# Reshaping a nanobody against the mercuric resistance operon regulatory protein

A lysine projects from a helix of the mercuric resistance operon regulatory protein, amid a site that mixes hydrophobic side chains with arginines. In the starting model, phenylalanines from a nanobody's CDR2 and CDR3 loops lay against it. All structures and binding outcomes here were predicted by computation, and none came from an assay.

Target sequence: MTIREVARLFGVSTRTIRYYEELGLVCPERSDGNVRLFGARDLAKLKLIFRGKRFGFSLDEIKEMVLLFDLDRSGRRQLKRTVEYGRQRMAEIDEKIAELEEMKREMNGLLQEFEQKLREKG

Starting nanobody sequence: QVQLQESGGGLVQAGGSLRLSCAASGTSIGLNLMGWYRQAPGKERELVAGIGFIGQTNYADSVKGRFTISRDNAKNTVYLQMNSLKPEDTAVYYCAVVKFSDNGELTARLYWGQGTQVTVSS

Predicted structure:
């Protein structure tokens, strides 16, 4: 799979894909024409990278998650660290959900008040 | 097991519109990458539209502004809305999914539909 195909499927620019290659997180093979060819493992690593970005992990956290899956060892400490990062991020997401829910309740209250005022003026 | 079923192809006059559908089973489209490829007679297969994890889209230059990829996670279906069709859009259109393994290995697998013929007459 070429860099243009990969970028298109992930909805990103080719420059973004090259950036993660430069960081050593993906290592596509080269064809005879010096064209990057991304295999199944490269796609899976890019999935981890972009999923991590979606959830707001730092670049260093993303690097660690990719490297932990790359080791293919019975490394329970590395897996435990990944779970720890994920649980911490989940807690942060829960806090944001609570904030958005409060904002929605406030908006609903204001809308009900304004709708009542409209009825009184009618 | 992953199955993809395309529909919505046919014969249409230049300037017309078609909407292709791709019903998926055996996987959730919201967890994977989805795309539309096409293959014109005598040409290599090309990726014309892709949709990422959070709905980000990317298009080939030849179809940008005319084609729109979208998905309906509740129906597990991906769509390609094709507007302002040209004779050079004549091809067999294939739905594709890149499904990622979650078994601790960083792997991905590409699945294809059987294709649907689109013919644009002048």
């Amino acid at each position: 799979m070429t860099i243009r195909e990969v970028a298109r499927l992930f909805g990103v620019s080719t420059r973004t894909i090259r950036y993660y290659e430069e960081l050593g997180l993906v290592c596509p093979e080269r064809s005879d024409g010096n064209v990057r060819l991304f295999g199944a493992r490269d796609l899976a690593k890019l999935k981890l990278i972009f999923r991590g970005k979606r959830f707001g992990f730092s670049l260093d956290e993303i690097k660690e998650m990719v490297l932990l899956f790359d080791l293919d060892r019975s490394g329970r400490r590395q897996l435990k660290r990944t779970v720890e990062y994920g649980r911490q991020r989940m807690a942060e997401i829960d806090e944001k959900i609570a904030e958005l829910e409060e904002m929605k309740r406030e908006m609903n209250g204001l809308l009900q008040e304004f709708e009542q005022k409209l009825r009184e003026k009618g | 097991q992953v199955q993809l079923q395309e529909s919505g192809g046919g014969l249409v006059q230049a300037g017309g519109s078609l909407r292709l559908s791709c019903a998926a089973s055996g996987t959730s489209i919201g967890l994977n990458l989805m795309g539309w490829y096409r293959q014109a007679p005598g040409k290599e297969r090309e990726l014309v539209a892709g949709i990422g994890f959070i709905g980000q889209t990317n298009y080939a230059d030849s179809v940008k502004g005319r084609f729109t990829i979208s998905r309906d996670n509740a129906k597990n279906t991906v769509y390609l809305q094709m507007n302002s069709l040209k004779p050079e859009d004549t091809a067999v259109y294939y739905c594709a999914v890149v499904k990622f393994s979650d078994n601790g290995e960083l792997t991905a697998r590409l699945y294809w539909g059987q294709g649907t013929q689109v013919t644009v007459s002048s």

Residues are numbered sequentially along each chain, not by an antibody scheme. Each trial made substitutions in the reference, meaning the best binder so far, and was judged against it.

## Trial 1

Following Ile54 to Asp, Phe100 to Trp and Leu106 to Tyr, the complex showed impaired predicted binding. Ile54 had rested against target Arg54, Phe100 against target Leu43, Ala44 and Lys47, and Leu106 against a patch including Leu48 and Phe69. The variant could not be placed reliably, and no single substitution could be blamed.

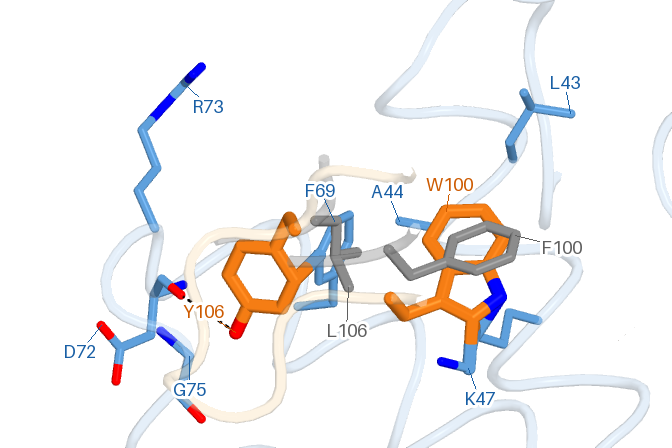
Leu106 to Tyr and Phe100 to Trp, with old side chains gray, new ones orange, and target residues including Ala44, Lys47 and Phe69 blue. Throughout, dashed lines are the polar contacts of just the one model drawn; the discussion ignores those that don't recur across predictions.

## Trial 2

The computed binding verdict on Phe53 to Leu was steady, so the reference stayed. The CDR2 ring had lain against target Phe10 and Lys47. Leucine's placement was uncertain, but the result suggested that an aromatic ring was dispensable here.

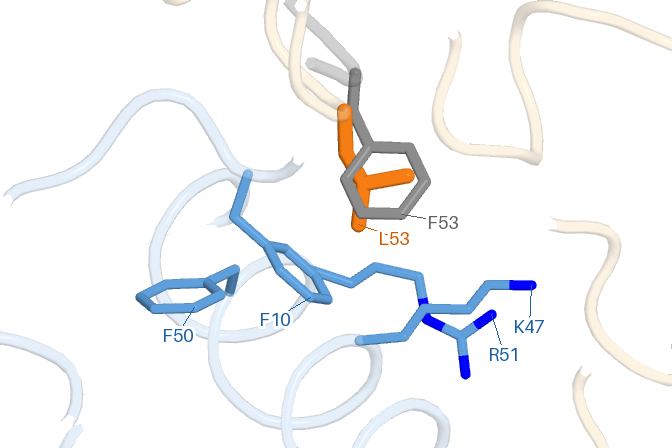
Phe53 to Leu, with target Phe10, Lys47, Phe50 and Arg51.

## Trial 3

With Gln56 to Trp, Asn58 to Asp and Leu106 to Ile, binding was expected to be poorer. Gln56 had touched target Gly11, while Asn58 had met target Arg8 and hydrogen-bonded to the Val12 backbone. Aspartate lacks asparagine's side-chain hydrogen-bond donor, and isoleucine might have fitted Leu106's patch differently, but no dependable model confirmed either explanation.

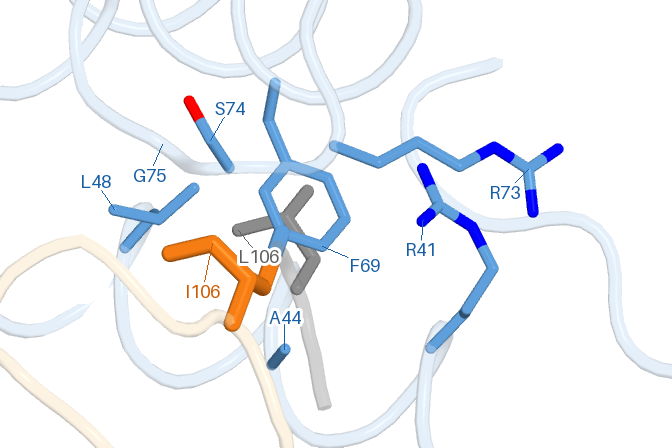
Leu106 to Ile, with target residues including Arg41, Ala44, Leu48 and Phe69.

## Trial 4

As a result of Gly35 to Tyr and Gln56 to Tyr, some predicted affinity was lost. Gly35 had grazed target Leu9, and Gln56 had sat against target Gly11. Either new ring may have lacked room, although the variant's position remained unresolved.

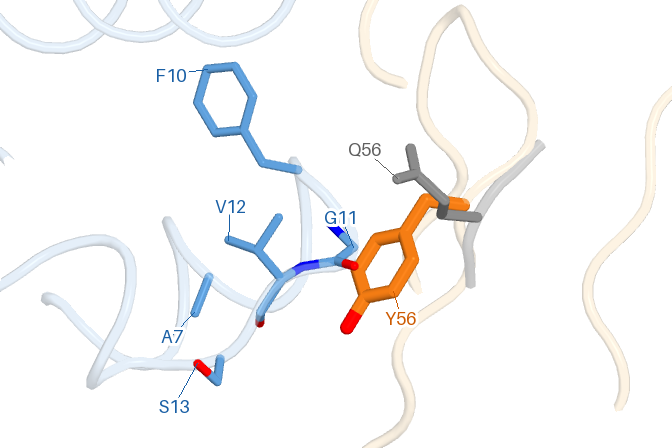
Gln56 to Tyr, overlaid on the reference pose, with target residues including Phe10, Gly11 and Val12.

## Trial 5

In the variant combining Leu33 to Trp, Gly52 to Val and Thr107 to Glu, the binder's modelled hold was weaker. Leu33 had nestled against target Leu9 and Phe10, which Gly52 also skimmed, while Thr107 had brushed target Ala40 and Ala44. Enlarging two residues facing one patch may have crowded it, but there was no trustworthy structure to check.

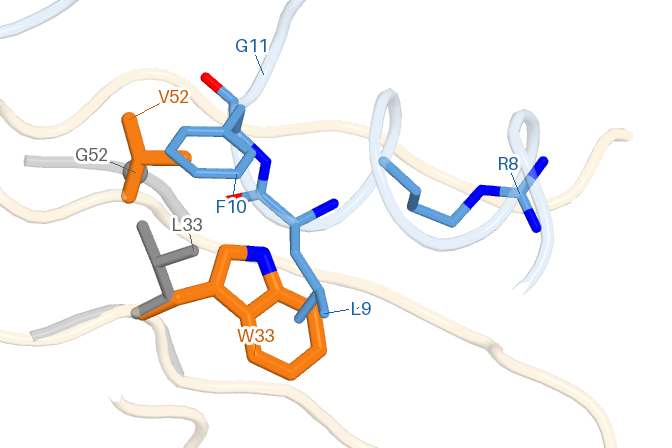
Gly52 to Val and Leu33 to Trp, overlaid on the reference pose, with target Arg8 through Gly11.

## Trial 6

Given Leu33 to Ile, predicted binding dropped. Isoleucine matches leucine in size and hydrophobicity but branches closer to the backbone. Although its contacts were uncertain, this implied that hydrophobicity alone was not enough beside target Leu9 and Phe10.

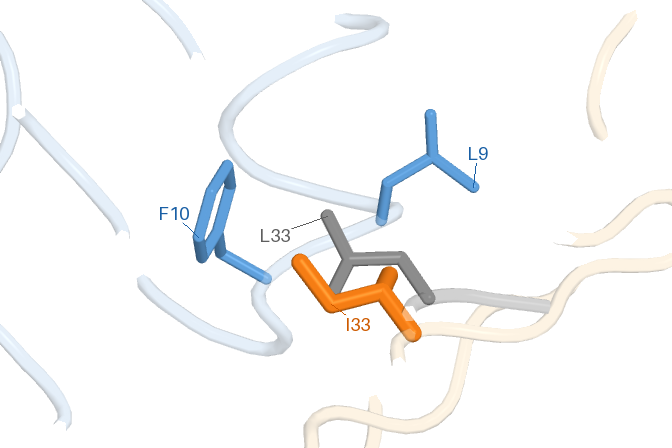
Leu33 to Ile, with target Leu9 and Phe10.

## Trial 7

Following Phe53 to Pro, the complex showed poorer computed binding. Proline removed the ring that had met target Phe10 and Lys47, and no clear binding arrangement emerged. Since leucine had been tolerated, proline's short reach or constrained backbone perhaps fitted poorly among this reference's neighbouring residues.

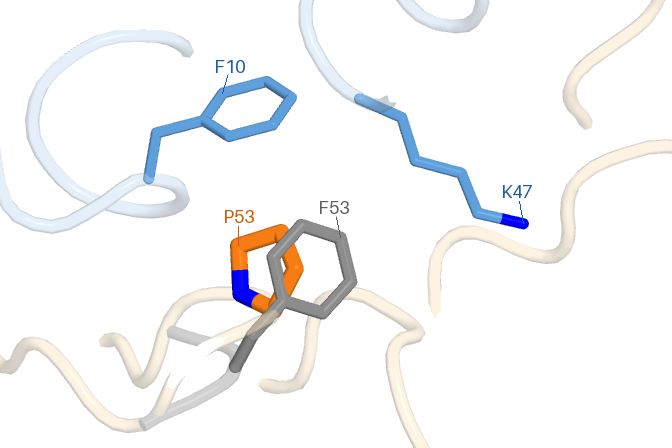
Phe53 to Pro, with target Phe10 and Lys47.

## Trial 8

For Ile54 to Tyr, the verdict was improved predicted binding, and the variant became the reference. Both side chains lay against target Arg54. An aromatic ring offers arginine's flat, positively charged group a broad, electron-rich face, which plausibly made the same pairing more favorable.

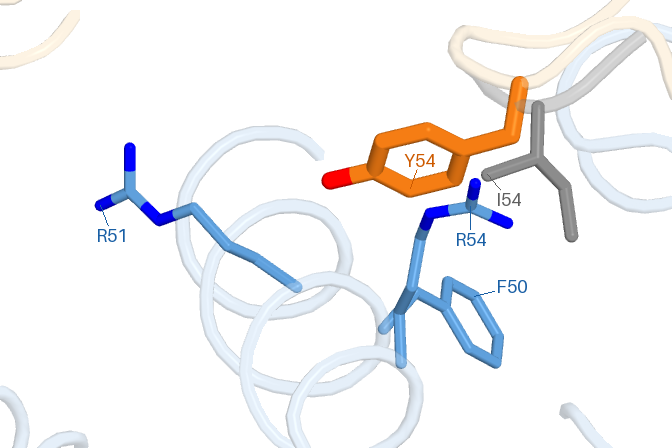
Ile54 to Tyr, with target Phe50, Arg51 and Arg54.

## Trial 9

Once Leu33 to Ala was made, binding was expected to be poorer. Alanine had less surface to offer target Leu9 and Phe10, and the variant could not be positioned with confidence. With its neighbours unchanged, trimming leucine probably sacrificed contact without compensation.

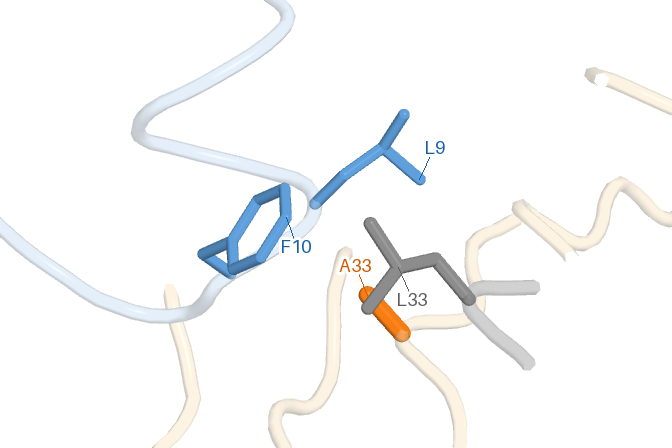
Leu33 to Ala, with target Leu9 and Phe10.

## Trial 10

As a result of Gly30 to Ser, Lys99 to Glu and Leu106 to Val, predicted affinity was gained, and all three entered the reference. Binder positions 30 and 99 had no persistent target contact before or after. Val106 kept leucine's contact with target Phe69 but gave up Ala44. The contacts did not explain the gain, though glutamate may have suited the positively charged site better than lysine.

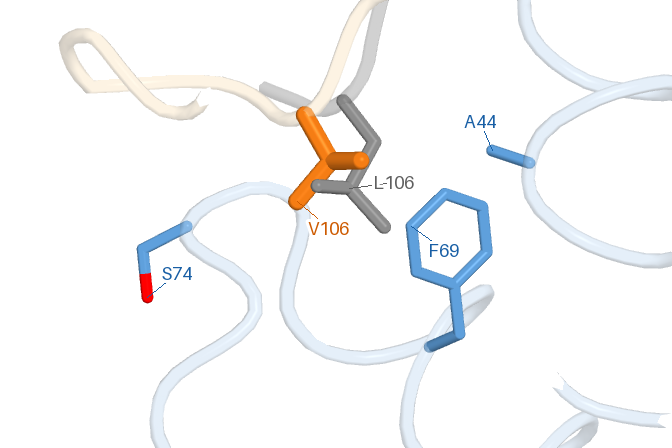
Leu106 to Val, with target Ala44, Phe69 and Ser74.

## Trial 11

In the variant with Phe53 to Pro and Tyr54 to Asp, the binder's predicted hold was far weaker. Phe53 had met target Phe10 and Lys47, and Tyr54 had leaned on target Arg51 and Arg54. No reliable structure emerged, but a negative charge near those arginines apparently could not offset replacing both rings.

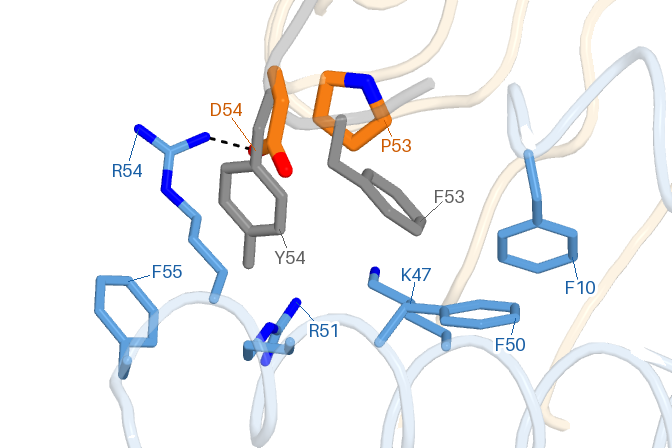
Tyr54 to Asp and Phe53 to Pro, with target residues including Phe10, Lys47, Arg51 and Arg54.

## Trial 12

Given Gln56 to Val and Phe100 to Asp, computed binding dropped. Val56 still touched target Gly11 but lost glutamine's hydrogen bond to the Phe10 backbone. Asp100 traded packing against target Leu43, Ala44 and Lys47 for a salt bridge to that lysine.

Elsewhere, binder Asn58 lost its hydrogen bonds to target Arg8 and Val12. The salt bridge and new contacts from binder Asn32 and Phe53 seemingly failed to repay these losses.

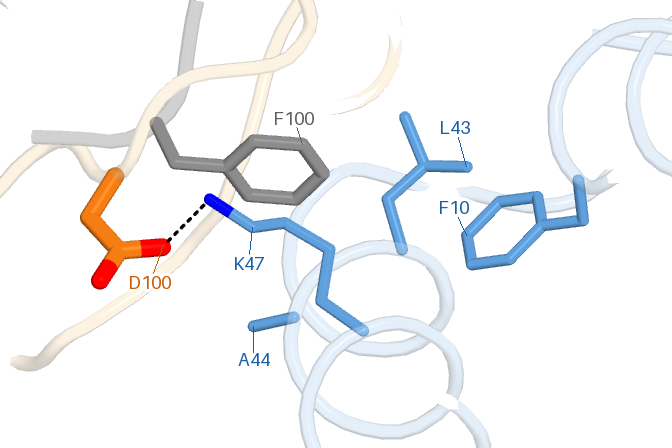
Phe100 to Asp, with target Phe10, Leu43, Ala44 and Lys47.

## Trial 13

Following Leu33 to Gly and Phe53 to Pro, the complex showed greatly improved predicted binding, making this the new reference. Gly33 only skimmed target Leu9 and Phe10. Where Phe53 had met target Phe10 and Lys47, Pro53 lay against Phe50 and Arg54, with a backbone hydrogen bond to the arginine.

In CDR1, Leu31 reached target Phe55, Asn32 hydrogen-bonded to target Lys47, and Met34 formed a backbone-to-backbone hydrogen bond with target Leu9. CDR3 gave up contacts from Phe100 to target Leu43 and from Ala108 to target Ala40.

Proline had fared poorly alongside Leu33, as had shortening Leu33 alongside Phe53. Shrinking both perhaps let the loops settle differently onto the target, although glycine was never tested alone.

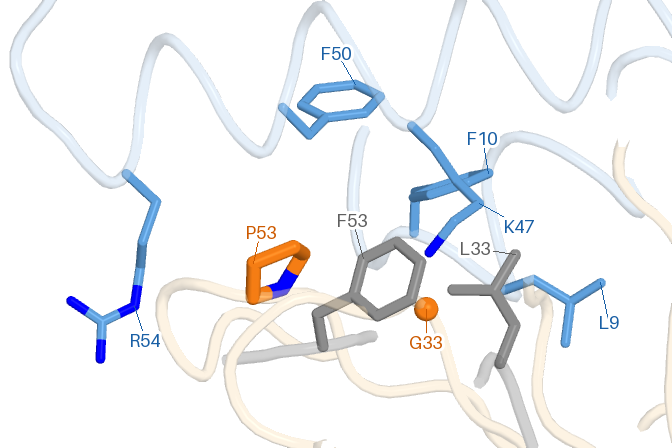
Phe53 to Pro and Leu33 to Gly, with target Leu9, Phe10, Lys47, Phe50 and Arg54.

## Trial 14

The verdict on Met34 to Phe, Thr107 to Arg and Leu110 to Val was much worse predicted binding. Met34's backbone had bonded to target Leu9, Thr107 had touched target Ala40, and Leu110 had covered target Met1 and Leu9. Without a credible pose, a displaced backbone, added positive charge and reduced hydrophobic contact all remained possible causes.

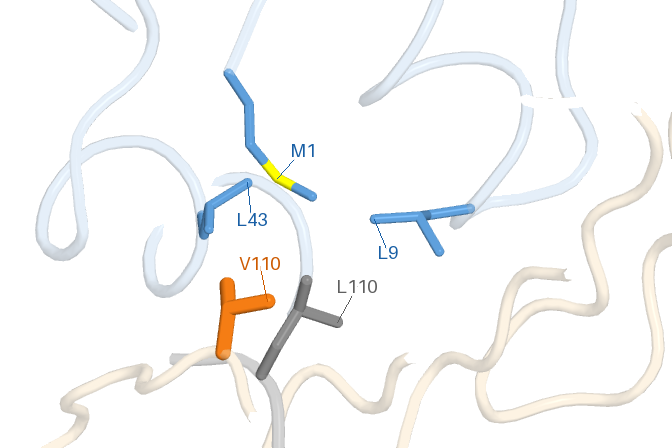
Leu110 to Val, with target Met1, Leu9 and Leu43.

## Trial 15

With Asn32 to Asp and Thr57 to Ser, binding was expected to be comparable, and neither was kept. Asp32 turned a hydrogen bond with target Lys47 into a salt bridge, while position 57 still grazed target Gly11. Binder Pro53 lost its backbone hydrogen bond to target Arg54, but binder Arg71 no longer sat close to that like charge. These effects may have cancelled.

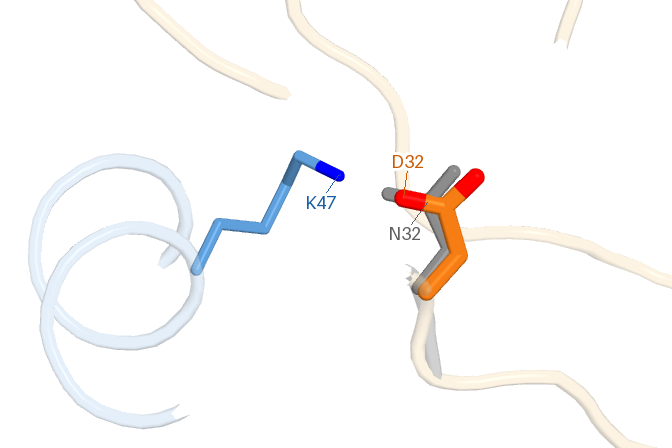
Asn32 to Asp, with target Lys47.

## Trial 16

As a result of Glu99 to Ile and Gly104 to Glu, much predicted affinity was lost. In this reference, Glu99 had formed a salt bridge with target Lys47, which isoleucine scarcely reached. Position 104 stayed at the fringe of target Arg73 and Ser74, and binder Pro53 lost its backbone hydrogen bond to target Arg54. The broken salt bridge was a likely cause, though it was not isolated.

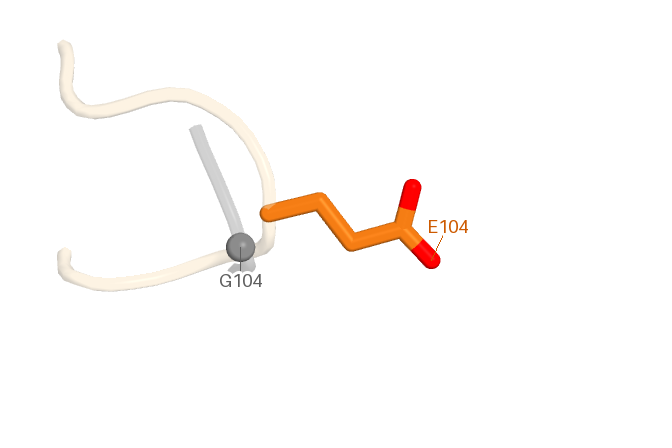
Gly104 to Glu, with no target residue near enough to be drawn.

## Trial 17

In the variant with Gly50 to Arg and Gly104 to Tyr, the binder's modelled hold was far weaker. Gly50 had lightly touched target Arg8 and Leu9, and Gly104 had brushed target Arg73 and Ser74. The new arrangement was uncertain, but either bulky residue might have caused crowding, and arginine might have repelled target Arg8.

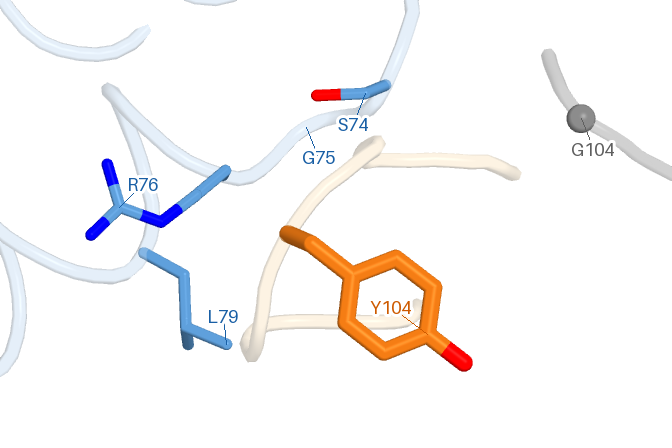
Gly104 to Tyr, overlaid on the reference pose, with target Ser74, Gly75, Arg76 and Leu79.

## The best design and what the target favored

The design from trial 13 was best overall, with far better predicted binding than the start and a moderately confident modelled interface. It carried Gly30 to Ser, Leu33 to Gly, Phe53 to Pro, Ile54 to Tyr, Lys99 to Glu and Leu106 to Val.

Final nanobody sequence: QVQLQESGGGLVQAGGSLRLSCAASGTSISLNGMGWYRQAPGKERELVAGIGPYGQTNYADSVKGRFTISRDNAKNTVYLQMNSLKPEDTAVYYCAVVEFSDNGEVTARLYWGQGTQVTVSS

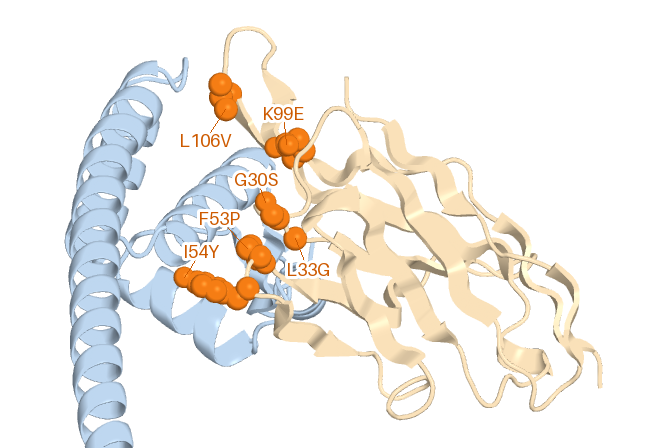
The final complex, with the target pale blue, the binder pale orange, and side chains that differ from the start as orange spheres.

The predictions favored tyrosine at binder position 54, the only individually isolated gain. In the final model it lay against target Lys53 and Arg54 and hydrogen-bonded to their backbones. They also favored compact Gly33 and Pro53 as a pair. Around target Lys47, the preferred binder combined acidic Glu99, hydrogen-bonding Asn32 and hydrophobic Val98 and Phe100.

Along the target's N-terminal stretch, the favored design kept hydrophobic Leu47 and Leu110 and polar Gln56 and Asn58. In CDR3, Glu105 formed salt bridges with target Arg41 and Arg73, while the modest hydrophobic side chain of Val106 met target Phe69.

The predictions disfavored introducing Pro53 while Leu33 remained, and every replacement of Leu33 tried alongside Phe53. On the less direct evidence of combined substitutions, they also argued against enlarging binder glycines 35, 50, 52 and 104, removing the charge of Glu99, or trading the rings at binder positions 54 and 100 for aspartate, even against so positively charged a site.